Designing a Minibinder for a Mor Transcription Activator Domain-Containing Protein

A binder at this site must cover nonpolar side chains while accommodating the charges beside them. The target, a Mor transcription activator domain-containing protein from Pseudomonadaceae, presents a mostly helical surface on which leucines, valine, methionine and tryptophan lie among arginines, glutamates and histidines. Excluding water favors the nonpolar groups, but is costly for any charge left without a partner.

Target sequence: MKIRSQQIRRRNNMLAELAELVVGSLKRHGIPVDKATAEAEELAFQLHRRWAGITFAFPAKDDLARKRLEAHIIERYDGTNADELVREFGITESFIYSVMRKYQRQKVDKNQLKMDLGDPAD

Starting 92-residue binder: SEILEMFKEIIENSKSKKELLENALDFADYVMNSGFSESDKELAIPLLALQIVMLSPNPEDPERVFEIVKDENMSPDEKLEKLAGFIRKALQ

Predicted structure:
Amino acid sequence: MKIRSQQIRRRNNMLAELAELVVGSLKRHGIPVDKATAEAEELAFQLHRRWAGITFAFPAKDDLARKRLEAHIIERYDGTNADELVREFGITESFIYSVMRKYQRQKVDKNQLKMDLGDPAD
Amino acid sequence: SEILEMFKEIIENSKSKKELLENALDFADYVMNSGFSESDKELAIPLLALQIVMLSPNPEDPERVFEIVKDENMSPDEKLEKLAGFIRKALQ
Repeated sequence: MKIRSQQIRRRNNMLAELAELVVGSLKRHGIPVDKATAEAEELAFQLHRRWAGITFAFPAKDDLARKRLEAHIIERYDGTNADELVREFGITESFIYSVMRKYQRQKVDKNQLKMDLGDPAD
Repeated sequence: SEILEMFKEIIENSKSKKELLENALDFADYVMNSGFSESDKELAIPLLALQIVMLSPNPEDPERVFEIVKDENMSPDEKLEKLAGFIRKALQ
């Protein structure tokens, strides 16, 4: 149990470092850093999702990888396809619902701040 | 880059874990033998390593692969050959 958790953390750290090496190489090929980062994260995400068969566990830089996963969920979830996303992304229904709840709360809070400031632009 | 696009096609178009590993082995051989620059080979190495680290059933393979990728004394061709070896072993 401890050994398996430690192996998962070690593996995730190695994945993060490998993703950084991909970013560095793409930058040397002239790709802007934001685009290189997005490509490397999408690649690691696709390998994780389609082939690794591991549950939701991201590397030490997981706020970026988690944001990428959350963006895919927000884009794809239509209220009826949770089982499909569970299979494709290796996540739980509970995680999908937590992502959607967080997204809706952030959206409401953003709109409320705009109204409070009296901003004439939307 | 041509290397990244080929690797993405392997991930997107493979139909089984076995086919994914077979296509990755073909990719490694192609990169070693088709006149790619050292810079292109340096991109292919962490891409292949990502696949091996994520997909290998052997719990010792991730650390061994990571050591190969980080080895500053090993040429890109030596790294690619060793990574191909891990993929061949996984196909057995």

All structures and outcomes here come from computation, and none has been measured. Each trial alters the incumbent, meaning the best design so far, and is compared with it. Replacements are always in the binder, and partners on the other chain are marked as the target's.

Trial 1. The Ala49Leu replacement, in helix 3, is predicted to hurt binding. Neither the starting design nor the variant can be placed reliably on the target, so there are no contacts from which to infer a cause. The starting design remains the incumbent.

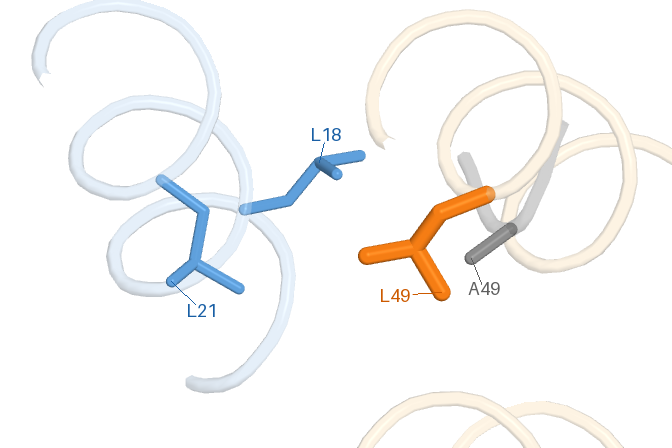
Ala49Leu near target Leu18 and Leu21, with the old side chain gray, the new one orange and target residues blue. Each close-up shows one of several predicted models, with close polar atoms joined by dashes; the text counts only contacts that most of the models share.

Trial 2. With Met54Glu, also in helix 3, predicted binding comes out stronger than for the incumbent. A well-defined complex now emerges. Glu54 forms a salt bridge and a backbone hydrogen bond with target Arg11, hydrogen-bonds to target His48, and rests against that histidine and target Leu15. The carboxylate probably anchors the binder through polar pairings that methionine cannot supply. Glu54 is carried forward.

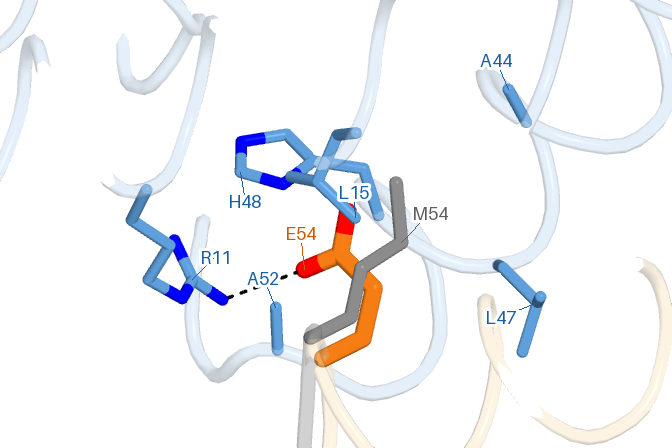
Met54Glu with target Arg11, Leu15 and His48.

Trial 3. The Glu54Asp replacement severely compromises predicted affinity for the target. The binding mode, with its links to target Arg11 and His48, becomes uncertain again. Aspartate keeps the charge but is one methylene shorter, which suggests that reach matters as well as charge. Glu54 stays.

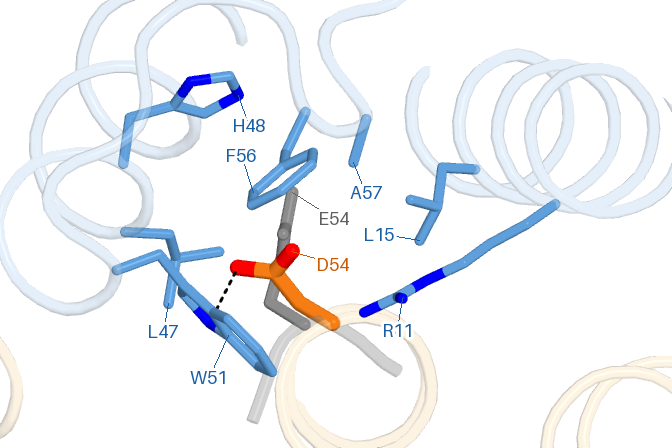
Glu54Asp with target Arg11, Leu15 and His48.

Trial 4. For the binder carrying Glu12Gln, in helix 1, modelled association is favored over that of the incumbent. Glu12 makes a backbone hydrogen bond with target Arg50, whereas Gln12 only grazes it. Neighboring Ile11, however, gains packing against target Gln46 and a backbone hydrogen bond with target Trp51. The benefit may therefore come from a better seating of the helix. Gln12 is retained.

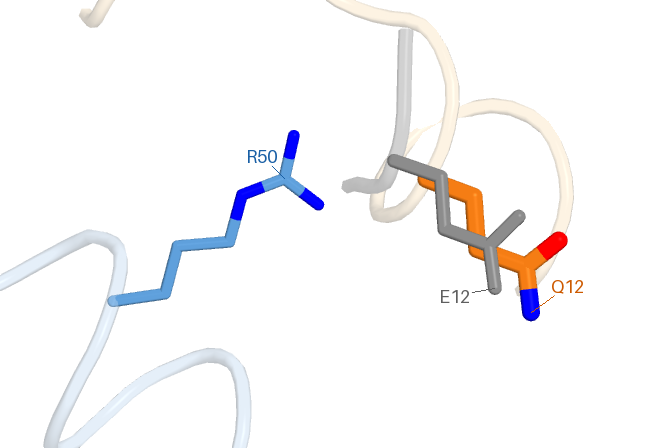
Glu12Gln beside target Arg50.

Trial 5. Pro46Asn, applied to helix 3, yields a looser predicted binder. Asparagine keeps proline's contacts with target Leu21 and Val22 and adds hydrogen bonds to target Ser25 and the Leu21 backbone. Binder Glu42 also gains a salt bridge to target Arg28. However, binder Leu50 leaves target Leu15 and Leu18 for target Ala44 and Leu47, and Lys8 loses target Leu43. The new polar bonds apparently do not repay the disturbed packing, and Pro46 stays.

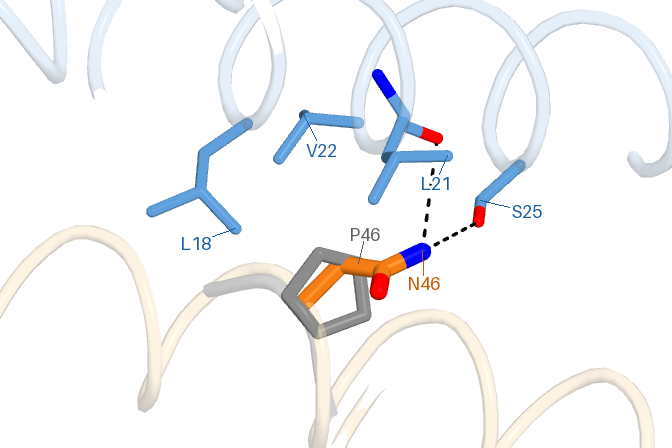
Pro46Asn with target Leu21, Val22 and Ser25.

Trial 6. The Ala49Ile variant is predicted to be a much weaker binder than the incumbent. Ala49 lies against target Leu18, while the isoleucine variant has no dependable placement. Since leucine also fared poorly here, the space probably admits only a small side chain. Ala49 is kept.

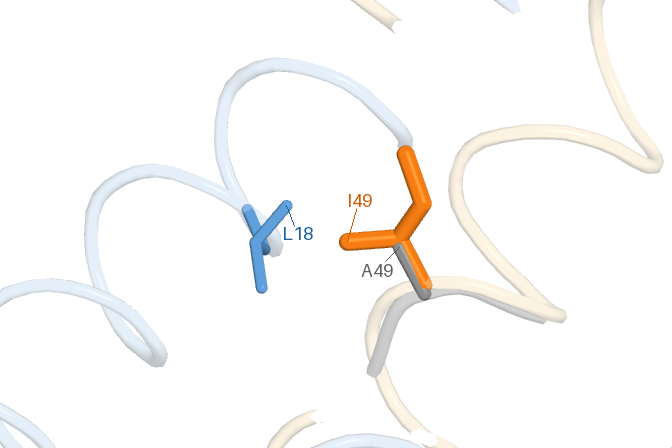
Ala49Ile beside target Leu18.

Trial 7. The Leu55Glu replacement, in helix 3, is expected to hurt binding badly. Leu55 lies against target Trp51 and Ala52, and with glutamate the complex is no longer well defined. A carboxylate is likely costly against these nonpolar groups, although the same side chain suits the adjacent position. Leu55 remains.

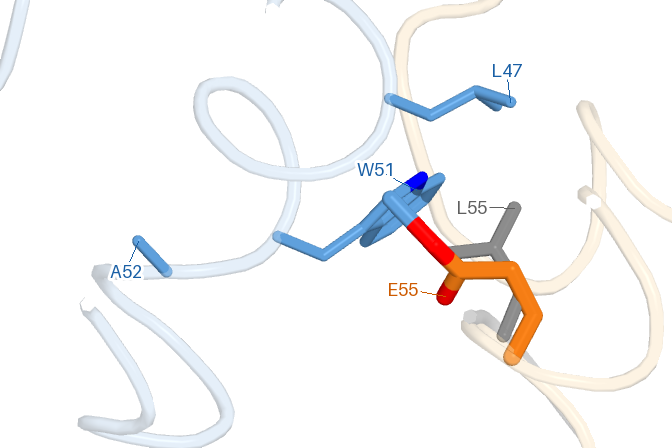
Leu55Glu with target Leu47, Trp51 and Ala52.

Trial 8. With Ile11Met, in helix 1, computed binding comes out about equal to the incumbent's. Methionine preserves packing against target Gln46 and Leu47 and the backbone hydrogen bond with target Arg50. It adds packing against target Leu43 and Trp51, but the backbone bond to Trp51 disappears, as does binder Lys8's contact with target Leu43. Gains and losses seem to cancel, and the incumbent keeps Ile11.

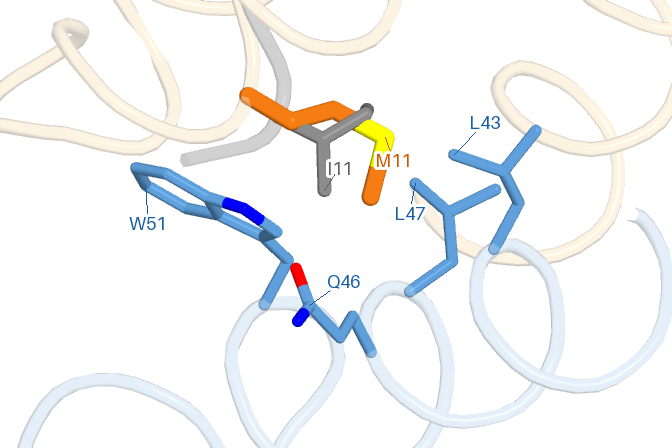
Ile11Met with target Leu43, Gln46, Leu47 and Trp51.

Trial 9. The Leu4Phe + Pro62Gln pair, in helices 1 and 4, boosts predicted affinity. Leu4 touches target Leu26 and Glu39, and the larger phenylalanine also reaches target Val22 and Leu43. Gln62 trades proline's marginal contact with target Met14 for packing against target Arg11. Elsewhere, Ile11 gains target Leu43 and Pro59 gains target Gln7, while Leu55 loses target Ala52. Fuller nonpolar coverage is a plausible cause, but the two contributions cannot be separated. Both replacements are carried forward.

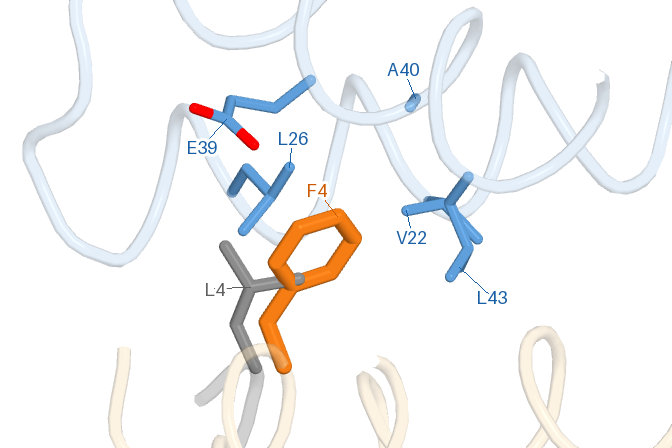
Leu4Phe with target Val22, Leu26, Glu39 and Leu43.

Trial 10. For the binder carrying Lys70Pro, in helix 4, predicted association is strongly disfavored relative to the incumbent. Lys70 forms a salt bridge with target Glu17, whereas the variant has no reliable binding mode. Proline removes both the charge and a backbone amide hydrogen, so lost pairing and helix distortion may each contribute. Lys70 stays.

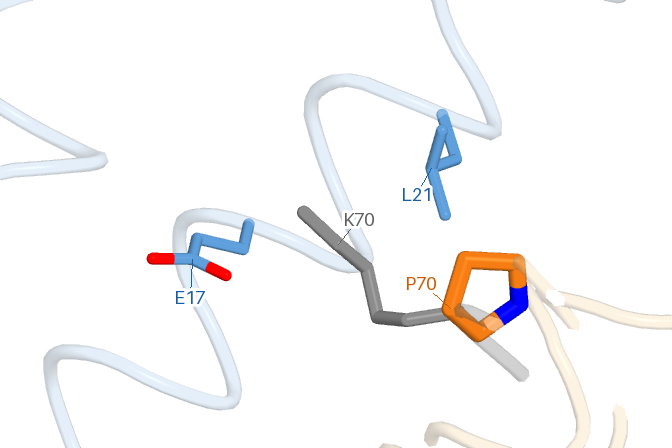
Lys70Pro near target Glu17 and Leu21.

Trial 11. Phe4Met + Glu63Gln, applied to helices 1 and 4, yields a looser binder in the prediction. Met4 keeps target Leu26, Glu39 and Leu43 but no longer reaches Val22. Glu63 packs against target Arg10 and Met14 and forms a salt bridge with the arginine, while neutral Gln63 merely brushes both. Gln62 picks up target Met14, and Lys8 loses target Leu43. Either replacement could account for the decline, and neither is kept.

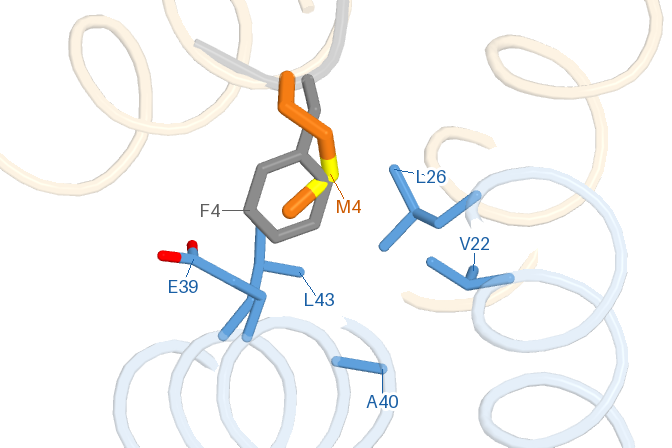
Phe4Met with target Val22, Leu26, Glu39 and Leu43.

Trial 12. The Lys8Glu variant, altered in helix 1, is a weaker predicted binder than the incumbent. Lys8 pairs with target Glu39 and lies against target Leu43. Glutamate forfeits the salt bridge and scarcely meets the leucine, and Ile11 loses target Gln46. This acidic part of the target appears to prefer a positive partner, so Lys8 remains.

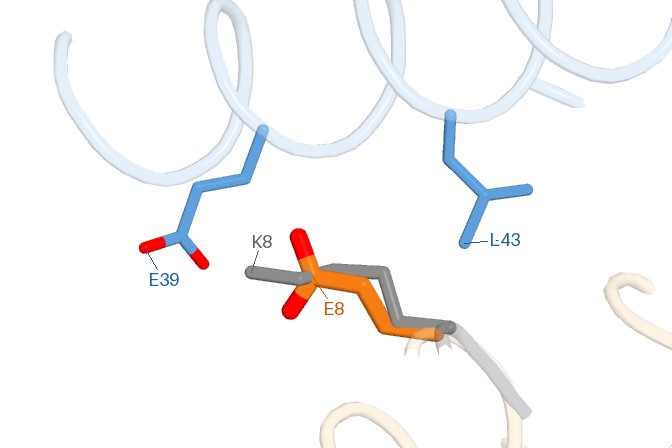
Lys8Glu with target Glu39 and Leu43.

Trial 13. The Ala49Pro replacement is predicted to hurt binding greatly. Alanine's contact with target Leu18 again gives way to an uncertain complex. Proline is compact, but its ring may crowd the site or distort helix 3. Taken with leucine and isoleucine, it suggests a need for a residue both small and helix-compatible. Ala49 stays.

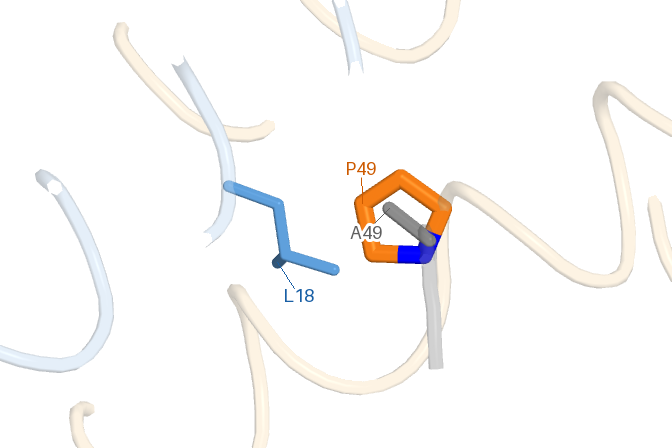
Ala49Pro beside target Leu18.

Trial 14. With Ser39Leu + Phe66Asp, in helices 3 and 4, modelled binding comes out far weaker than for the incumbent. Leu39 exchanges serine's hydrogen bond to target His29 for packing against target His29 and Leu26. Phe66 covers target Met14, Glu17 and Leu18, whereas Asp66 gives up that packing and brings a negative charge close to Glu17. Two binder contacts with target Trp51 also vanish, despite gains elsewhere, including a Glu42 salt bridge to target Arg28. Repulsion and lost coverage make Asp66 a plausible cause, though it is not tested alone. The pair is discarded.

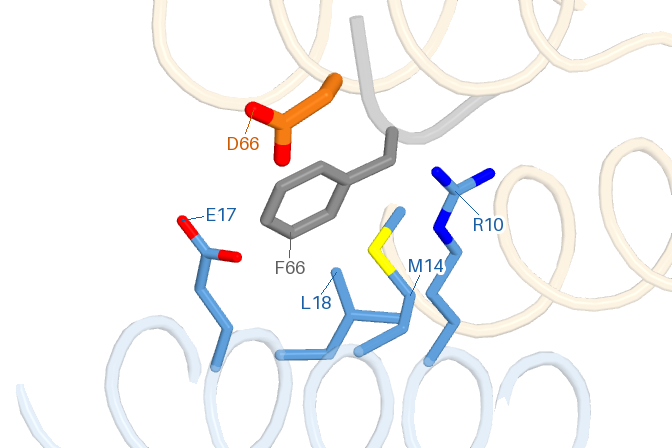
Phe66Asp with target Met14, Glu17 and Leu18.

Trial 15. The Lys15His + Glu54Tyr pair compromises computed affinity. Loop position 15 only skims target Trp51 with either side chain. Tyr54 keeps the backbone hydrogen bond with target Arg11 and the packing against target Leu15 and Leu47, and adds target Ala44 and a hydrogen bond to target Asp63. It loses the Arg11 salt bridge and all contact with target His48. That loss fits the earlier preference for glutamate, although His15 may contribute. The incumbent is unchanged.

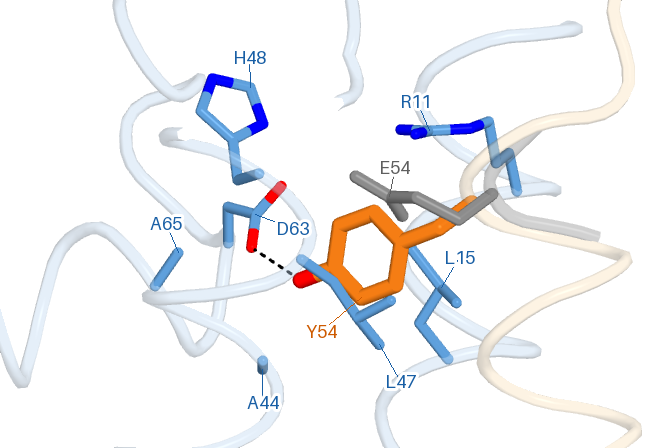
Glu54Tyr with target Arg11, Leu15, Ala44, Leu47, His48 and Asp63.

Trial 16. For the binder carrying Lys17Tyr + Leu20Asp, both in helix 2, expected association is heavily disfavored relative to the incumbent. Both positions still touch target Trp51, but Tyr17 lacks lysine's hydrogen bond to its backbone. Asp20 gains a salt bridge with target Arg50 while placing a charge beside the tryptophan ring. Ile11 loses target Leu43 and Gln46, and Lys8 also loses that leucine. The new ion pair seems insufficient to offset these costs, which cannot be assigned to either replacement alone. Neither is kept.

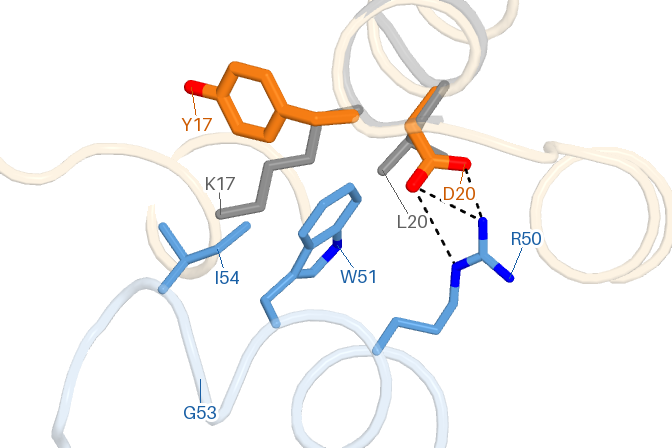
Lys17Tyr + Leu20Asp with target Arg50 and Trp51.

Trial 17. Gln12Asn, applied to helix 1, yields a binder predicted to be about equivalent to the incumbent. In the current complex, Gln12 makes a backbone hydrogen bond with target Arg50, and Asn12 also hydrogen-bonds to that arginine. Either neutral amide appears adequate, and Gln12 is retained.

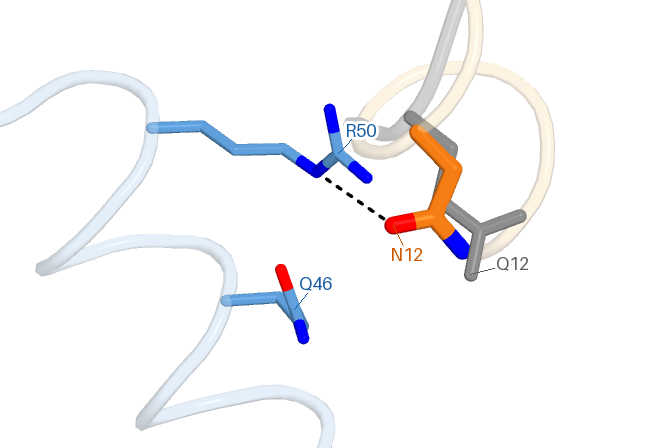
Gln12Asn with target Gln46 and Arg50.

Trial 18. The Glu42Arg variant, altered in helix 3, is modelled as a much weaker binder than the incumbent. Glu42 lies at the fringe of target Ser25 and Arg28, and Arg42 only grazes Ser25. Farther away, Lys8 loses target Leu43 and Ser14 loses target Trp51. Repulsion from target Arg28 is conceivable, but these sparse contacts do not explain so large an effect. Glu42 stays.

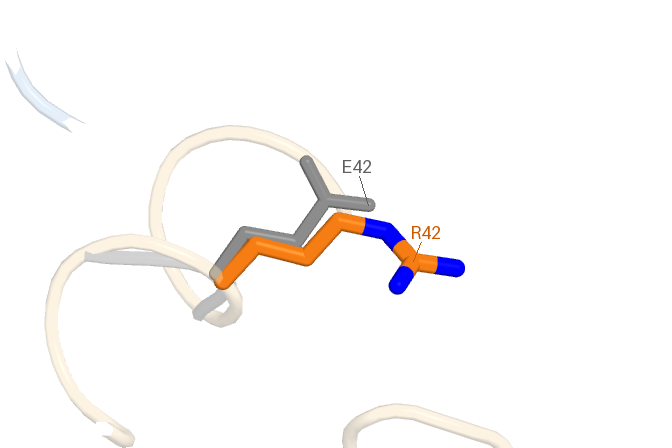
Glu42Arg, with the old binder superimposed on the new pose and no target residue near enough to be drawn.

Trial 19. The Phe4Ser replacement is predicted to hurt binding severely. Serine hydrogen-bonds to target Glu39 but abandons phenylalanine's packing against that residue and target Val22, Leu26 and Leu43. Binder Phe7 and Ile11 also lose target Leu43, although binder Leu47 gains it. A small polar side chain probably leaves this patch underfilled, so Phe4 is kept.

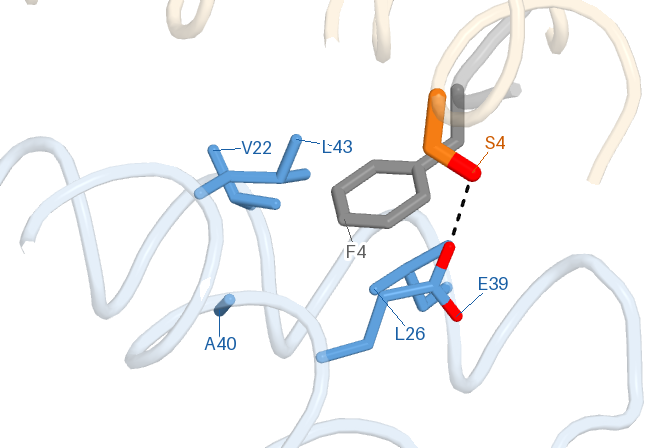
Phe4Ser with target Val22, Leu26, Glu39 and Leu43.

The best design overall is the one from trial 9, carrying Leu4Phe + Glu12Gln + Met54Glu + Pro62Gln. Its predicted binding is far better than that of the starting design, and its modelled interface is well defined.

Final sequence: SEIFEMFKEIIQNSKSKKELLENALDFADYVMNSGFSESDKELAIPLLALQIVELSPNPEDQERVFEIVKDENMSPDEKLEKLAGFIRKALQ

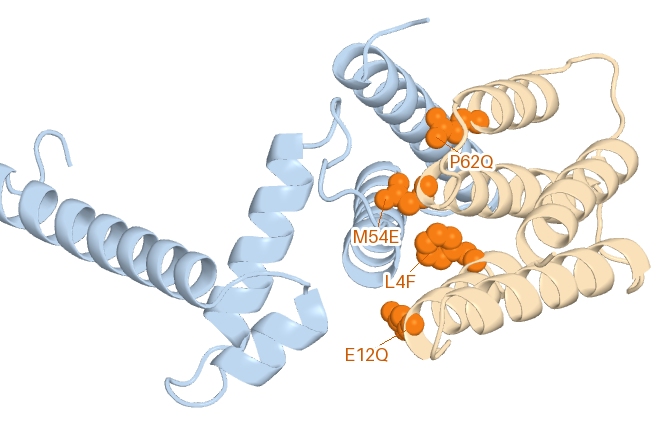
The whole final complex, with the target pale blue, the binder pale orange and the side chains that differ from the start as orange spheres.

The predictions favor a nonpolar contact surface bordered by matched charges. Binder position 54 is best served by glutamate, which reaches target Arg11 and His48. Lys8 pairs with target Glu39, and Lys70 and Glu63 pair with target Glu17 and Arg10, though the evidence isolates those last two charges less clearly. Position 12 favors a neutral amide over glutamate.

For packing, the predictions favor a large hydrophobic residue such as phenylalanine at binder position 4, isoleucine or methionine at 11, proline at 46, alanine at 49 and leucine at 55. Binder Leu50 and Phe66 cover the region around target Leu18, and Lys17 and Leu20 meet target Trp51, although none of these four is tested alone. The predictions argue against bulk or proline at 49, proline at 70, a shortened acid at 54, acids at 8 or 55, arginine at 42, and new polar bonds gained at the expense of nonpolar packing.